# A three-helix minibinder for a Schistosoma Rho-GAP domain-containing protein

Target sequence: MILFIIFIIIDNYSLNSEKWSLEVLTGALKLFFRELKEPLITFKIYPEVDQLLGDNDIAPDLKVIRMRELINSMPVPHINTSRIFFHHLYRVMQLSSINQMHSYNLAIVFGPSLIWPEVESVAYRALKSVQVPCIEYLLTHVEEIFGPVTPPPVIS

Starting binder: MSKEEEDIKFLKTFIKDFIEYLLKNAEKFGLDIDDPEDVAVGFIMFLNYLLNTDPSKYLRVLKIMKDS

Here is the predicted structure of the unmutated complex.
């Protein structure tokens, strides 16, 4: 991972613009999450997350409790990284009045990098229907799922 | 310079800034730069740093990623 990023920087002394397309650079930014062995929202909980999001009969306060339980059933590194990332995104949303980075826009940007199914099948076309709603739901309920948002230490 | 060329130059600088941030701070935060999980944590920490110090830069990155 870091070697790929170093190659991008070193190759800055080469002015061959075709290697530096916007798609290559935006793809490199997404690699920080995709180089994990599996998505941040793990394969194991993916089917249960999908089912819970589609359950419109469950009471809303029970739904958020069950989502919190699913998130907390993941391996500790996935829980901890999800907490710091969703706390971060919550802070970004606090600036939404001046930046248009509402929960939907952030879910579009990051969803494909944070959750995907283990098996790419004929249902791959429905992938967007889980990725965006999942991230949007988590962003709507950050403190209920991941705990209270505390300011990070200032590092100058 | 076209809009796309400006965005490319901007993203190259952003990636360079992240690598410098990670290398400068990895030991201090106990991050192993050869571990992909730790690099992801370092990236999140960098995004938090930018949100506090230069939010317009970070928001520009988000807009470029959304539009791509």
């Amino acid at each position: 991972m870091i070697l790929f990023i170093i190659f991008i920087i070193i190759d800055n002394y080469s002015l061959n613009s075709e290697k530096w397309s916007l798609e290559v650079l935006t793809g490199a930014l997404k690699l920080f999450f995709r180089e994990l062995k599996e998505p941040l929202i793990t394969f194991k909980i993916y089917p249960e997350v999908d089912q819970l999001l589609g359950d419109n009969d469950i009471a809303p306060d029970l739904k958020v409790i069950r989502m919190r339980e699913l998130i907390n059933s993941m391996p500790v590194p996935h829980i901890n990284t999800s907490r710091i990332f969703f706390h971060h995104l919550y802070r970004v949303m606090q600036l939404s009045s001046i930046n248009q980075m509402h929960s939907y826009n952030l879910a579009i940007v990051f969803g494909p990098s944070l959750i995907w199914p283990e098996v790419e099948s004929v249902a791959y076309r429905a992938l967007k229907s889980v990725q965006v709603p999942c991230i949007e739901y988590l962003l709507t309920h950050v403190e209920e799922i991941f705990g209270p948002v505390t300011p990070p230490p200032v590092i100058s | 310079m076209s809009k796309e060329e400006e965005d490319i130059k901007f993203l190259k600088t952003f990636i360079k800034d992240f690598i410098e941030y990670l290398l400068k701070n990895a030991e201090k935060f106990g991050l192993d730069i050869d571990d992909p999980e730790d690099v992801a944590v370092g990236f999140i920490m960098f995004l938090n740093y930018l949100l506090n110090t230069d939010p317009s830069k970070y928001l520009r990155v988000l807009k470029i990623m959304k539009d791509s």

The site on this Schistosoma protein is mostly helical and hydrophobic. Binder helix 1 lies along target L25, L29 and F32, helix 2 runs from target L36 past F33 to H88 and L95, and helix 3 meets target M101, V109 and F110.

All structures and outcomes here come from comparing computed predictions, and none is measured. Each variant is built on, and judged against, the best design so far. Swaps always name binder residues.

## Helix 1 and its neighbours around target L25 and L29

L11Y is predicted to diminish binding. The tyrosine keeps leucine's contact with target L25 and adds T26, but binder F14, I44 and M65 lose their contacts with target L29, F33 and K30, respectively. The larger ring may push its neighbours out of place.

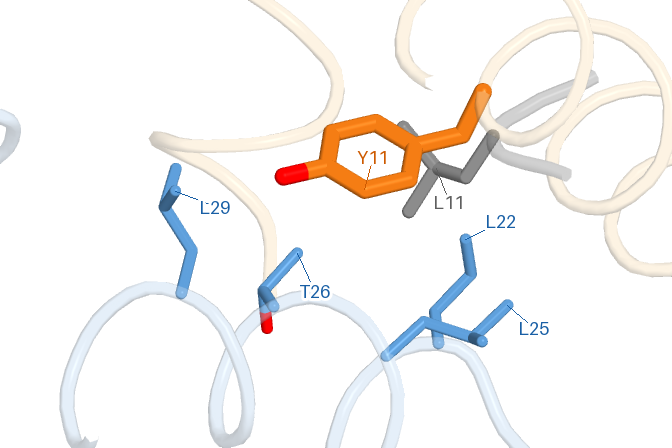
L11Y, with the old side chain gray, the new one orange, and target L22, L25, T26 and L29 blue. Only one of the repeated predictions is pictured each time, with dashes for its possible hydrogen bonds; the discussion ignores those that don't recur across predictions.

F14L+L47M sharply diminishes predicted binding. Beforehand, binder F14 rests on target L29 and binder L47 on target H88. The variant cannot be placed reliably on the target, so no new contacts explain the loss or separate the two swaps.

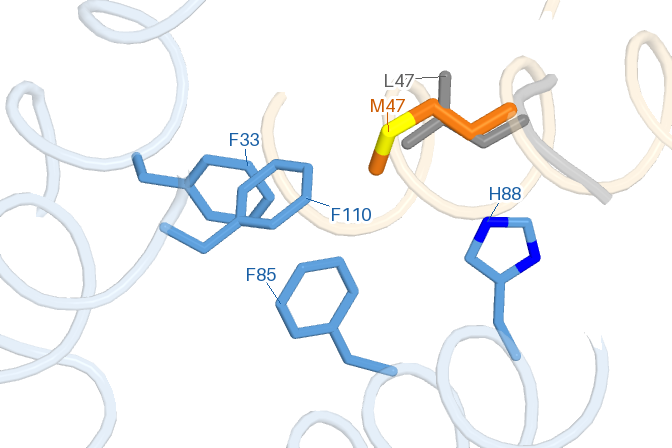
L47M beside target F33, F85, H88 and F110.

With F14I+K66S, binding is expected to diminish. Isoleucine only grazes target L29, and serine gives up the lysine's packing against target N105 and V109. New contacts appear elsewhere, including a hydrogen bond from binder K12 to the backbone of target S17, but they apparently cannot make up for two smaller side chains.

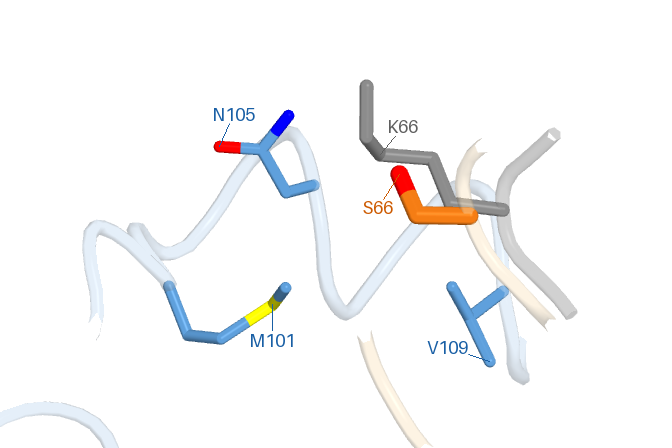
K66S with target M101, N105 and V109.

## Helices 2 and 3 along the hydrophobic face

V41N+M65I is predicted to diminish binding greatly. Position 41 trades packing on target I84 for a hydrogen bond to T81, and binder I44 also loses target I84. At 65, isoleucine keeps target L29 and V109 but exchanges K30 for T26. Either the uncovered hydrophobic surface or the stiffer, branched side chain could be responsible.

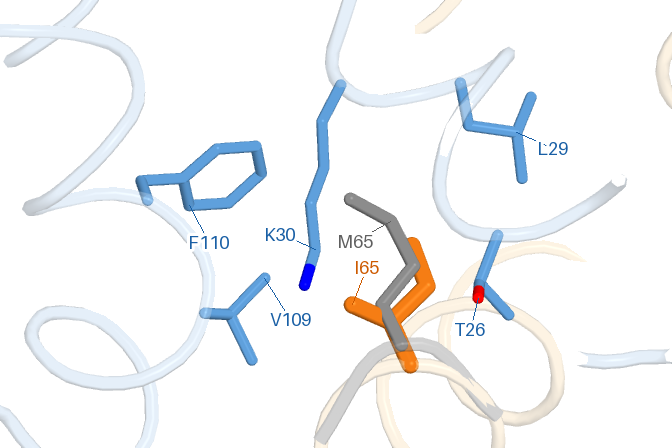
M65I among target T26, L29, K30, V109 and F110.

L62Q brings a large drop in predicted binding. The helix 3 leucine sits against target M101 and F110, whereas the glutamine variant has no dependable bound arrangement. A polar amide probably fits poorly between these nonpolar side chains.

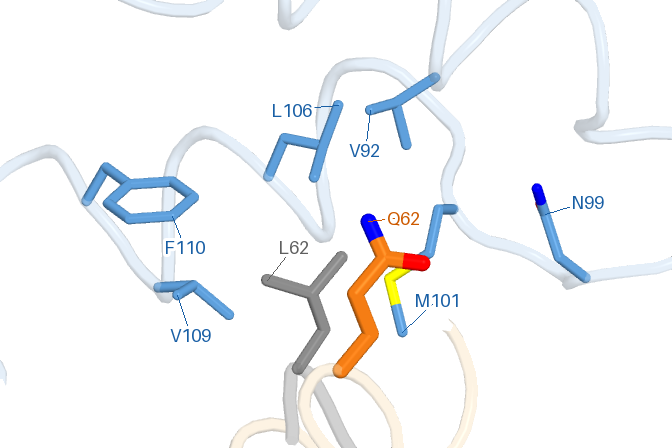
L62Q laid onto the earlier design's pose, near target V92, M101 and F110.

L51K, too, is predicted to diminish binding severely. This helix 2 leucine touches target H88, R91, V92 and L95, and with lysine the binder's placement becomes uncertain. A positive charge next to target R91, on an otherwise largely nonpolar patch, is a plausible cause.

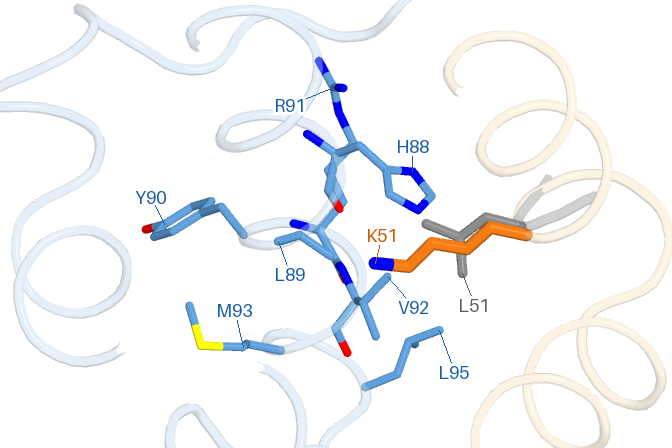
L51K overlaid on the earlier pose, with target H88, R91, V92 and L95.

For A40Q+F43K, modelled binding falls steeply. Glutamine reaches target L36, while lysine forms a salt bridge with target E35 and a hydrogen bond to the backbone of F32. However, position 43 lets go of target F33, and binder P36, E37 and V39 all lose packing. The new polar bonds seem a poor trade for a well-seated start to helix 2.

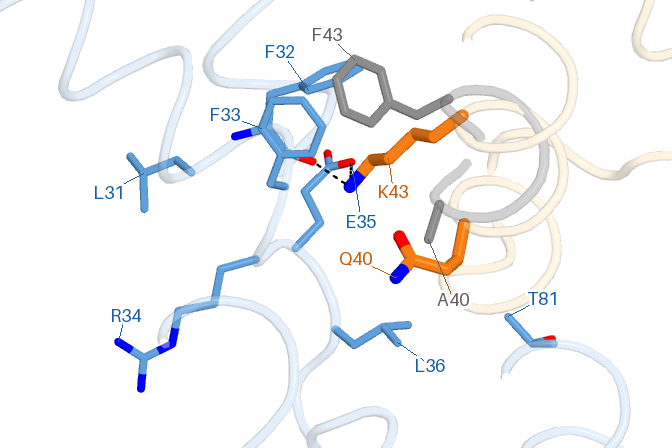
A40Q+F43K facing target F32, F33, E35 and L36.

## Flanking helices and the patch around target H88

I15V+I64V is expected to diminish binding substantially. Binder V15 retains target L29 and adds I10, while V64 only brushes target L22, where isoleucine makes firm contact. Each swap removes just one carbon, and the contacts do not readily explain so large an effect.

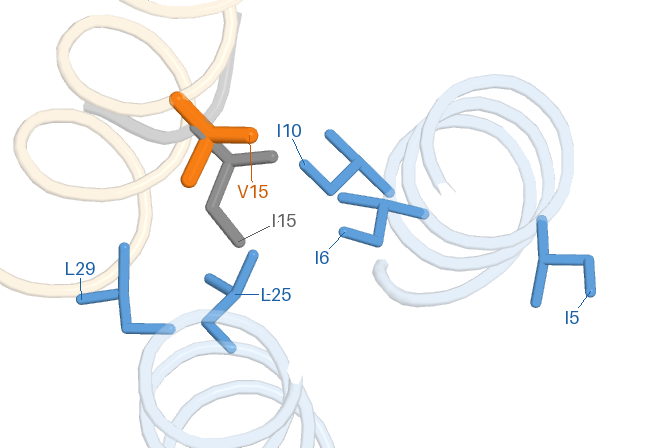
I15V near target I5, I6, I10, L25 and L29.

K28Y+Y58Q strongly diminishes computed binding. Binder K28 has no stable partner on the target, but Y58 hydrogen-bonds to target H88 and lies against H88 and V92. Losing that ring is the likelier cause, although the swaps are not separated and the variant's pose is too uncertain to read.

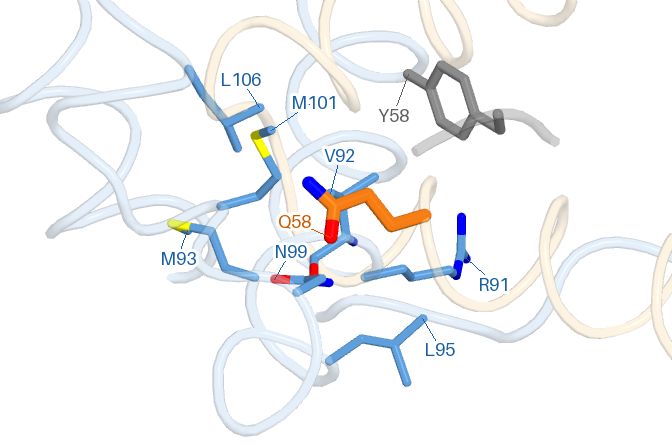
Y58Q superimposed on the earlier pose, with target R91, V92, L95 and M101.

L47M+K63Q leaves predicted binding about the same. Methionine extends from target H88 to F33 and F85, and glutamine settles against target M101. Meanwhile binder N48 and Y58 lose packing on target H88 and V92, so gains and losses may cancel. Neither swap is kept, but the result suggests that F14L is the main problem in F14L+L47M.

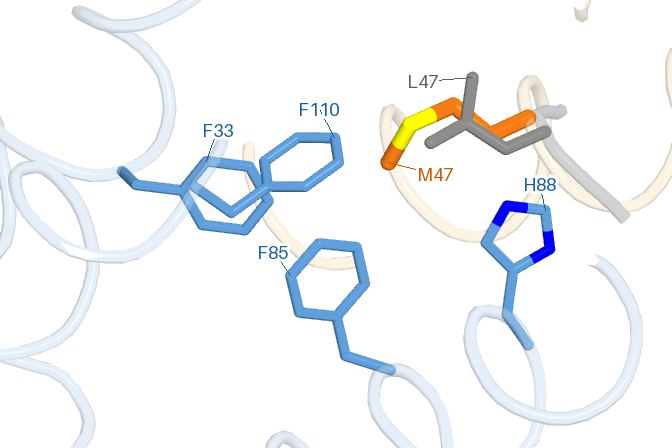
L47M and the surrounding target residues F33, F85, H88 and F110.

L11K+I33S is predicted to diminish binding heavily, and yields no trustworthy pose. Originally, binder L11 leans on target L25, while the binder's loop residue I33 just skims target I2. Placing a charge against a leucine may be the greater cost, though both swaps remove hydrophobic side chains.

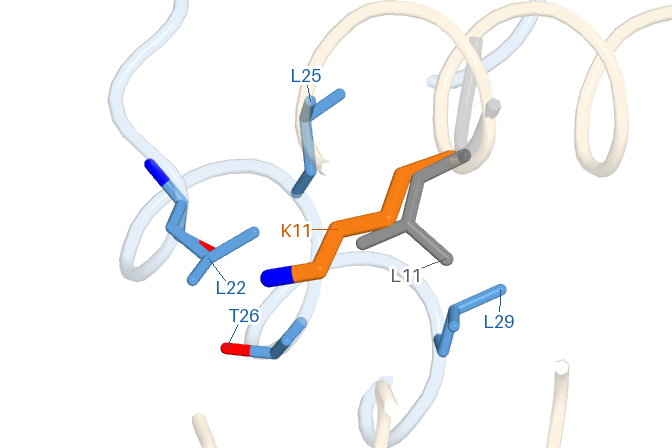
L11K laid onto the earlier pose, beside target L22, L25, T26 and L29.

D7Y+N48S also causes a major loss of predicted binding. Binder D7 scarcely reaches target L22, whereas N48 both touches and hydrogen-bonds to target H88. Serine may be too short for that bond, or tyrosine may crowd helix 1; without a reliable pose, the cause stays open.

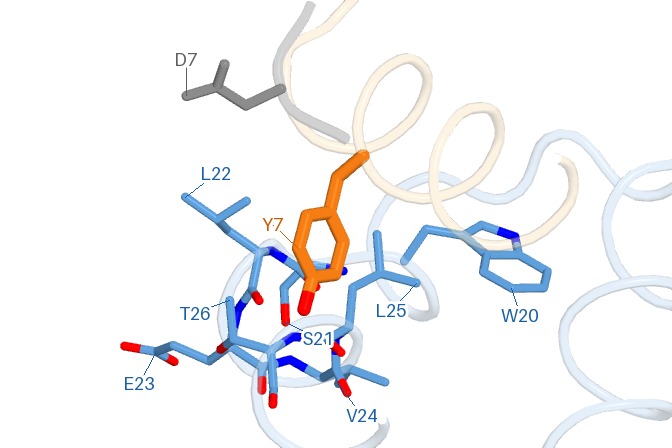
D7Y overlaid on the earlier pose, near target S21, L22 and L25.

## Either side of target F32

A40I makes no appreciable difference to predicted binding. Alanine hardly meets target F32, while isoleucine covers F32, F33 and L36. Binder I44 loses target F33, which may offset the gain. The starting binder remains the best design so far.

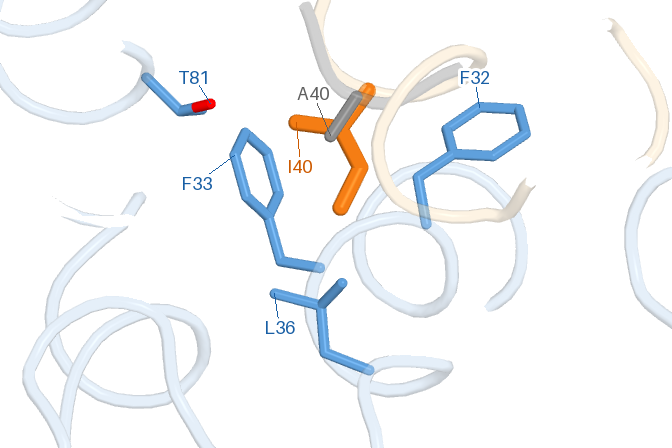
A40I with target F32, F33, L36 and T81.

K9E+I15L is predicted to boost binding. Where isoleucine contacts only target L29, leucine reaches I6, I10, L29 and F32, and binder L22 gains target L3. Position 9 has no lasting target contact before or after, so the leucine's shape is the likelier contributor, though it is not tested alone. Both swaps are carried forward.

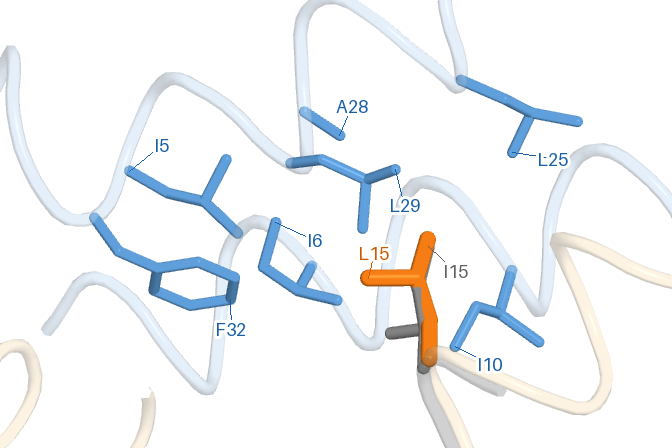
I15L among target I6, I10, L29 and F32.

A40V boosts predicted binding further and joins the best design so far. Valine turns alanine's glancing contacts with target F32 and L36 into packing on F32, F33 and L36, probably filling spare room. Some contacts go, including that of binder I44 with target F33. Isoleucine reaches the same three residues without benefit, so valine's size may fit better, but the two are tested on different backgrounds.

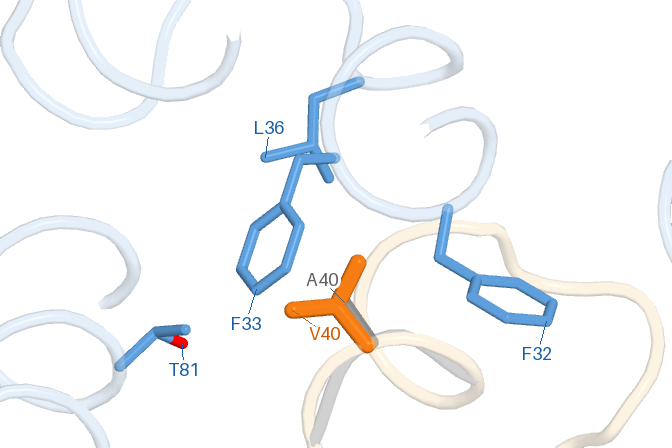
A40V beside target F32, F33, L36 and T81.

## The middle and end of helix 2

L47Y+L51M is computed to diminish binding markedly. Tyrosine gains no partner beyond target H88, and methionine keeps target V92 and L95 but loses H88 and R91. Binder V41 and F43 also part from target I84 and F33, suggesting that helix 2 sits less snugly.

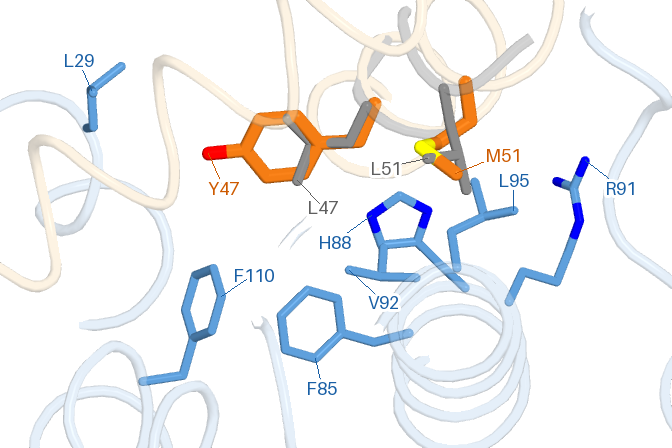
L47Y+L51M with target F85, H88, R91, V92 and L95.

With L22I+N52L, predicted binding diminishes. Binder position 22 still touches target L3, and the new leucine at 52 presses against target P152, which asparagine only grazes. These contacts do not account for the decline.

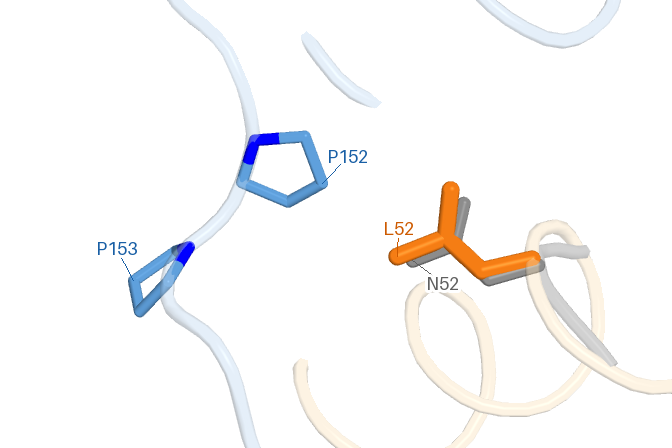
N52L next to target P152 and P153.

F43Y+L47M is predicted to boost binding, and both swaps are kept. Tyrosine preserves the ring's contacts with target F32 and F33, adds L29 and hydrogen-bonds to its backbone. Methionine reaches beyond target H88 to F33, F85 and F110, an aromatic cluster that suits a flexible, sulfur-containing chain. Since L47M gives no net gain alongside K63Q, the tyrosine or the pairing may matter most, but neither swap is isolated.

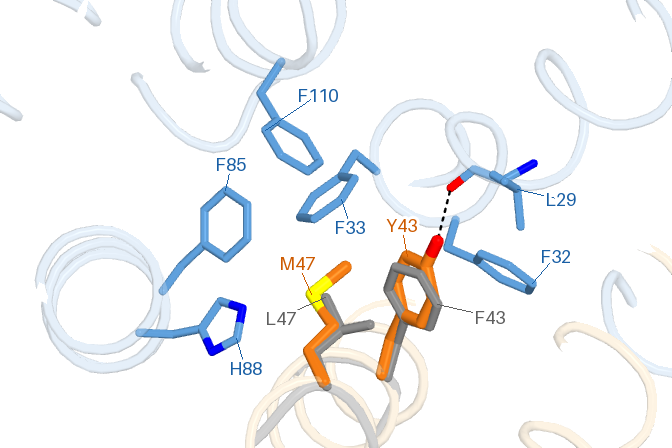
F43Y+L47M among target L29, F32, F33, F85, H88 and F110.

## The whole interface

The best design overall carries K9E+I15L+A40V+F43Y+L47M and is predicted to bind far better than the starting binder, with a confidently modelled interface.

Final binder: MSKEEEDIEFLKTFLKDFIEYLLKNAEKFGLDIDDPEDVVVGYIMFMNYLLNTDPSKYLRVLKIMKDS

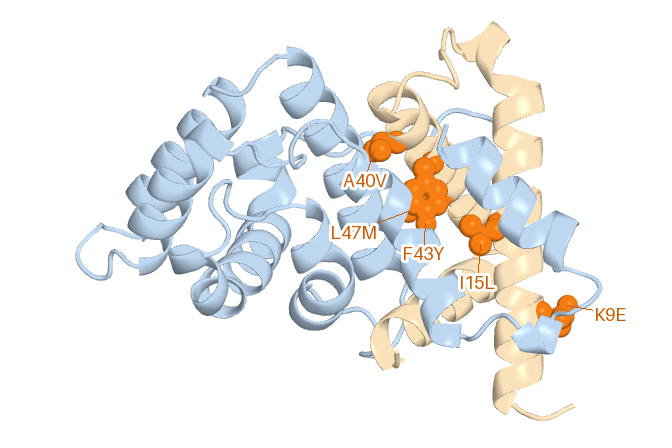
The final complex, with the target pale blue, the binder pale orange and side chains that differ from the start as orange spheres.

The predictions favor closely fitted hydrophobic side chains around target L29, F32 and F33: leucine at binder position 15, valine at 40, and tyrosine at 43 together with methionine at 47. The tyrosine adds a hydrogen bond without giving up aromatic packing.

Around this centre, they favor keeping binder L51 against target H88, R91, V92 and L95, binder L62 against target M101 and F110, and binder L11 against target L25, each supported by a single swap. Paired swaps suggest, less firmly, keeping the binder's aromatic F14, hydrophobic I64 and M65, long K66, and the hydrogen bonds from N48 and Y58 to target H88.

They disfavor charged or polar replacements for those leucines, a bulky ring at 11, and combinations that shorten contacting side chains or trade hydrophobic packing for polar bonds. An added contact does not by itself boost predicted binding, so each swap is best judged along with what its neighbours lose.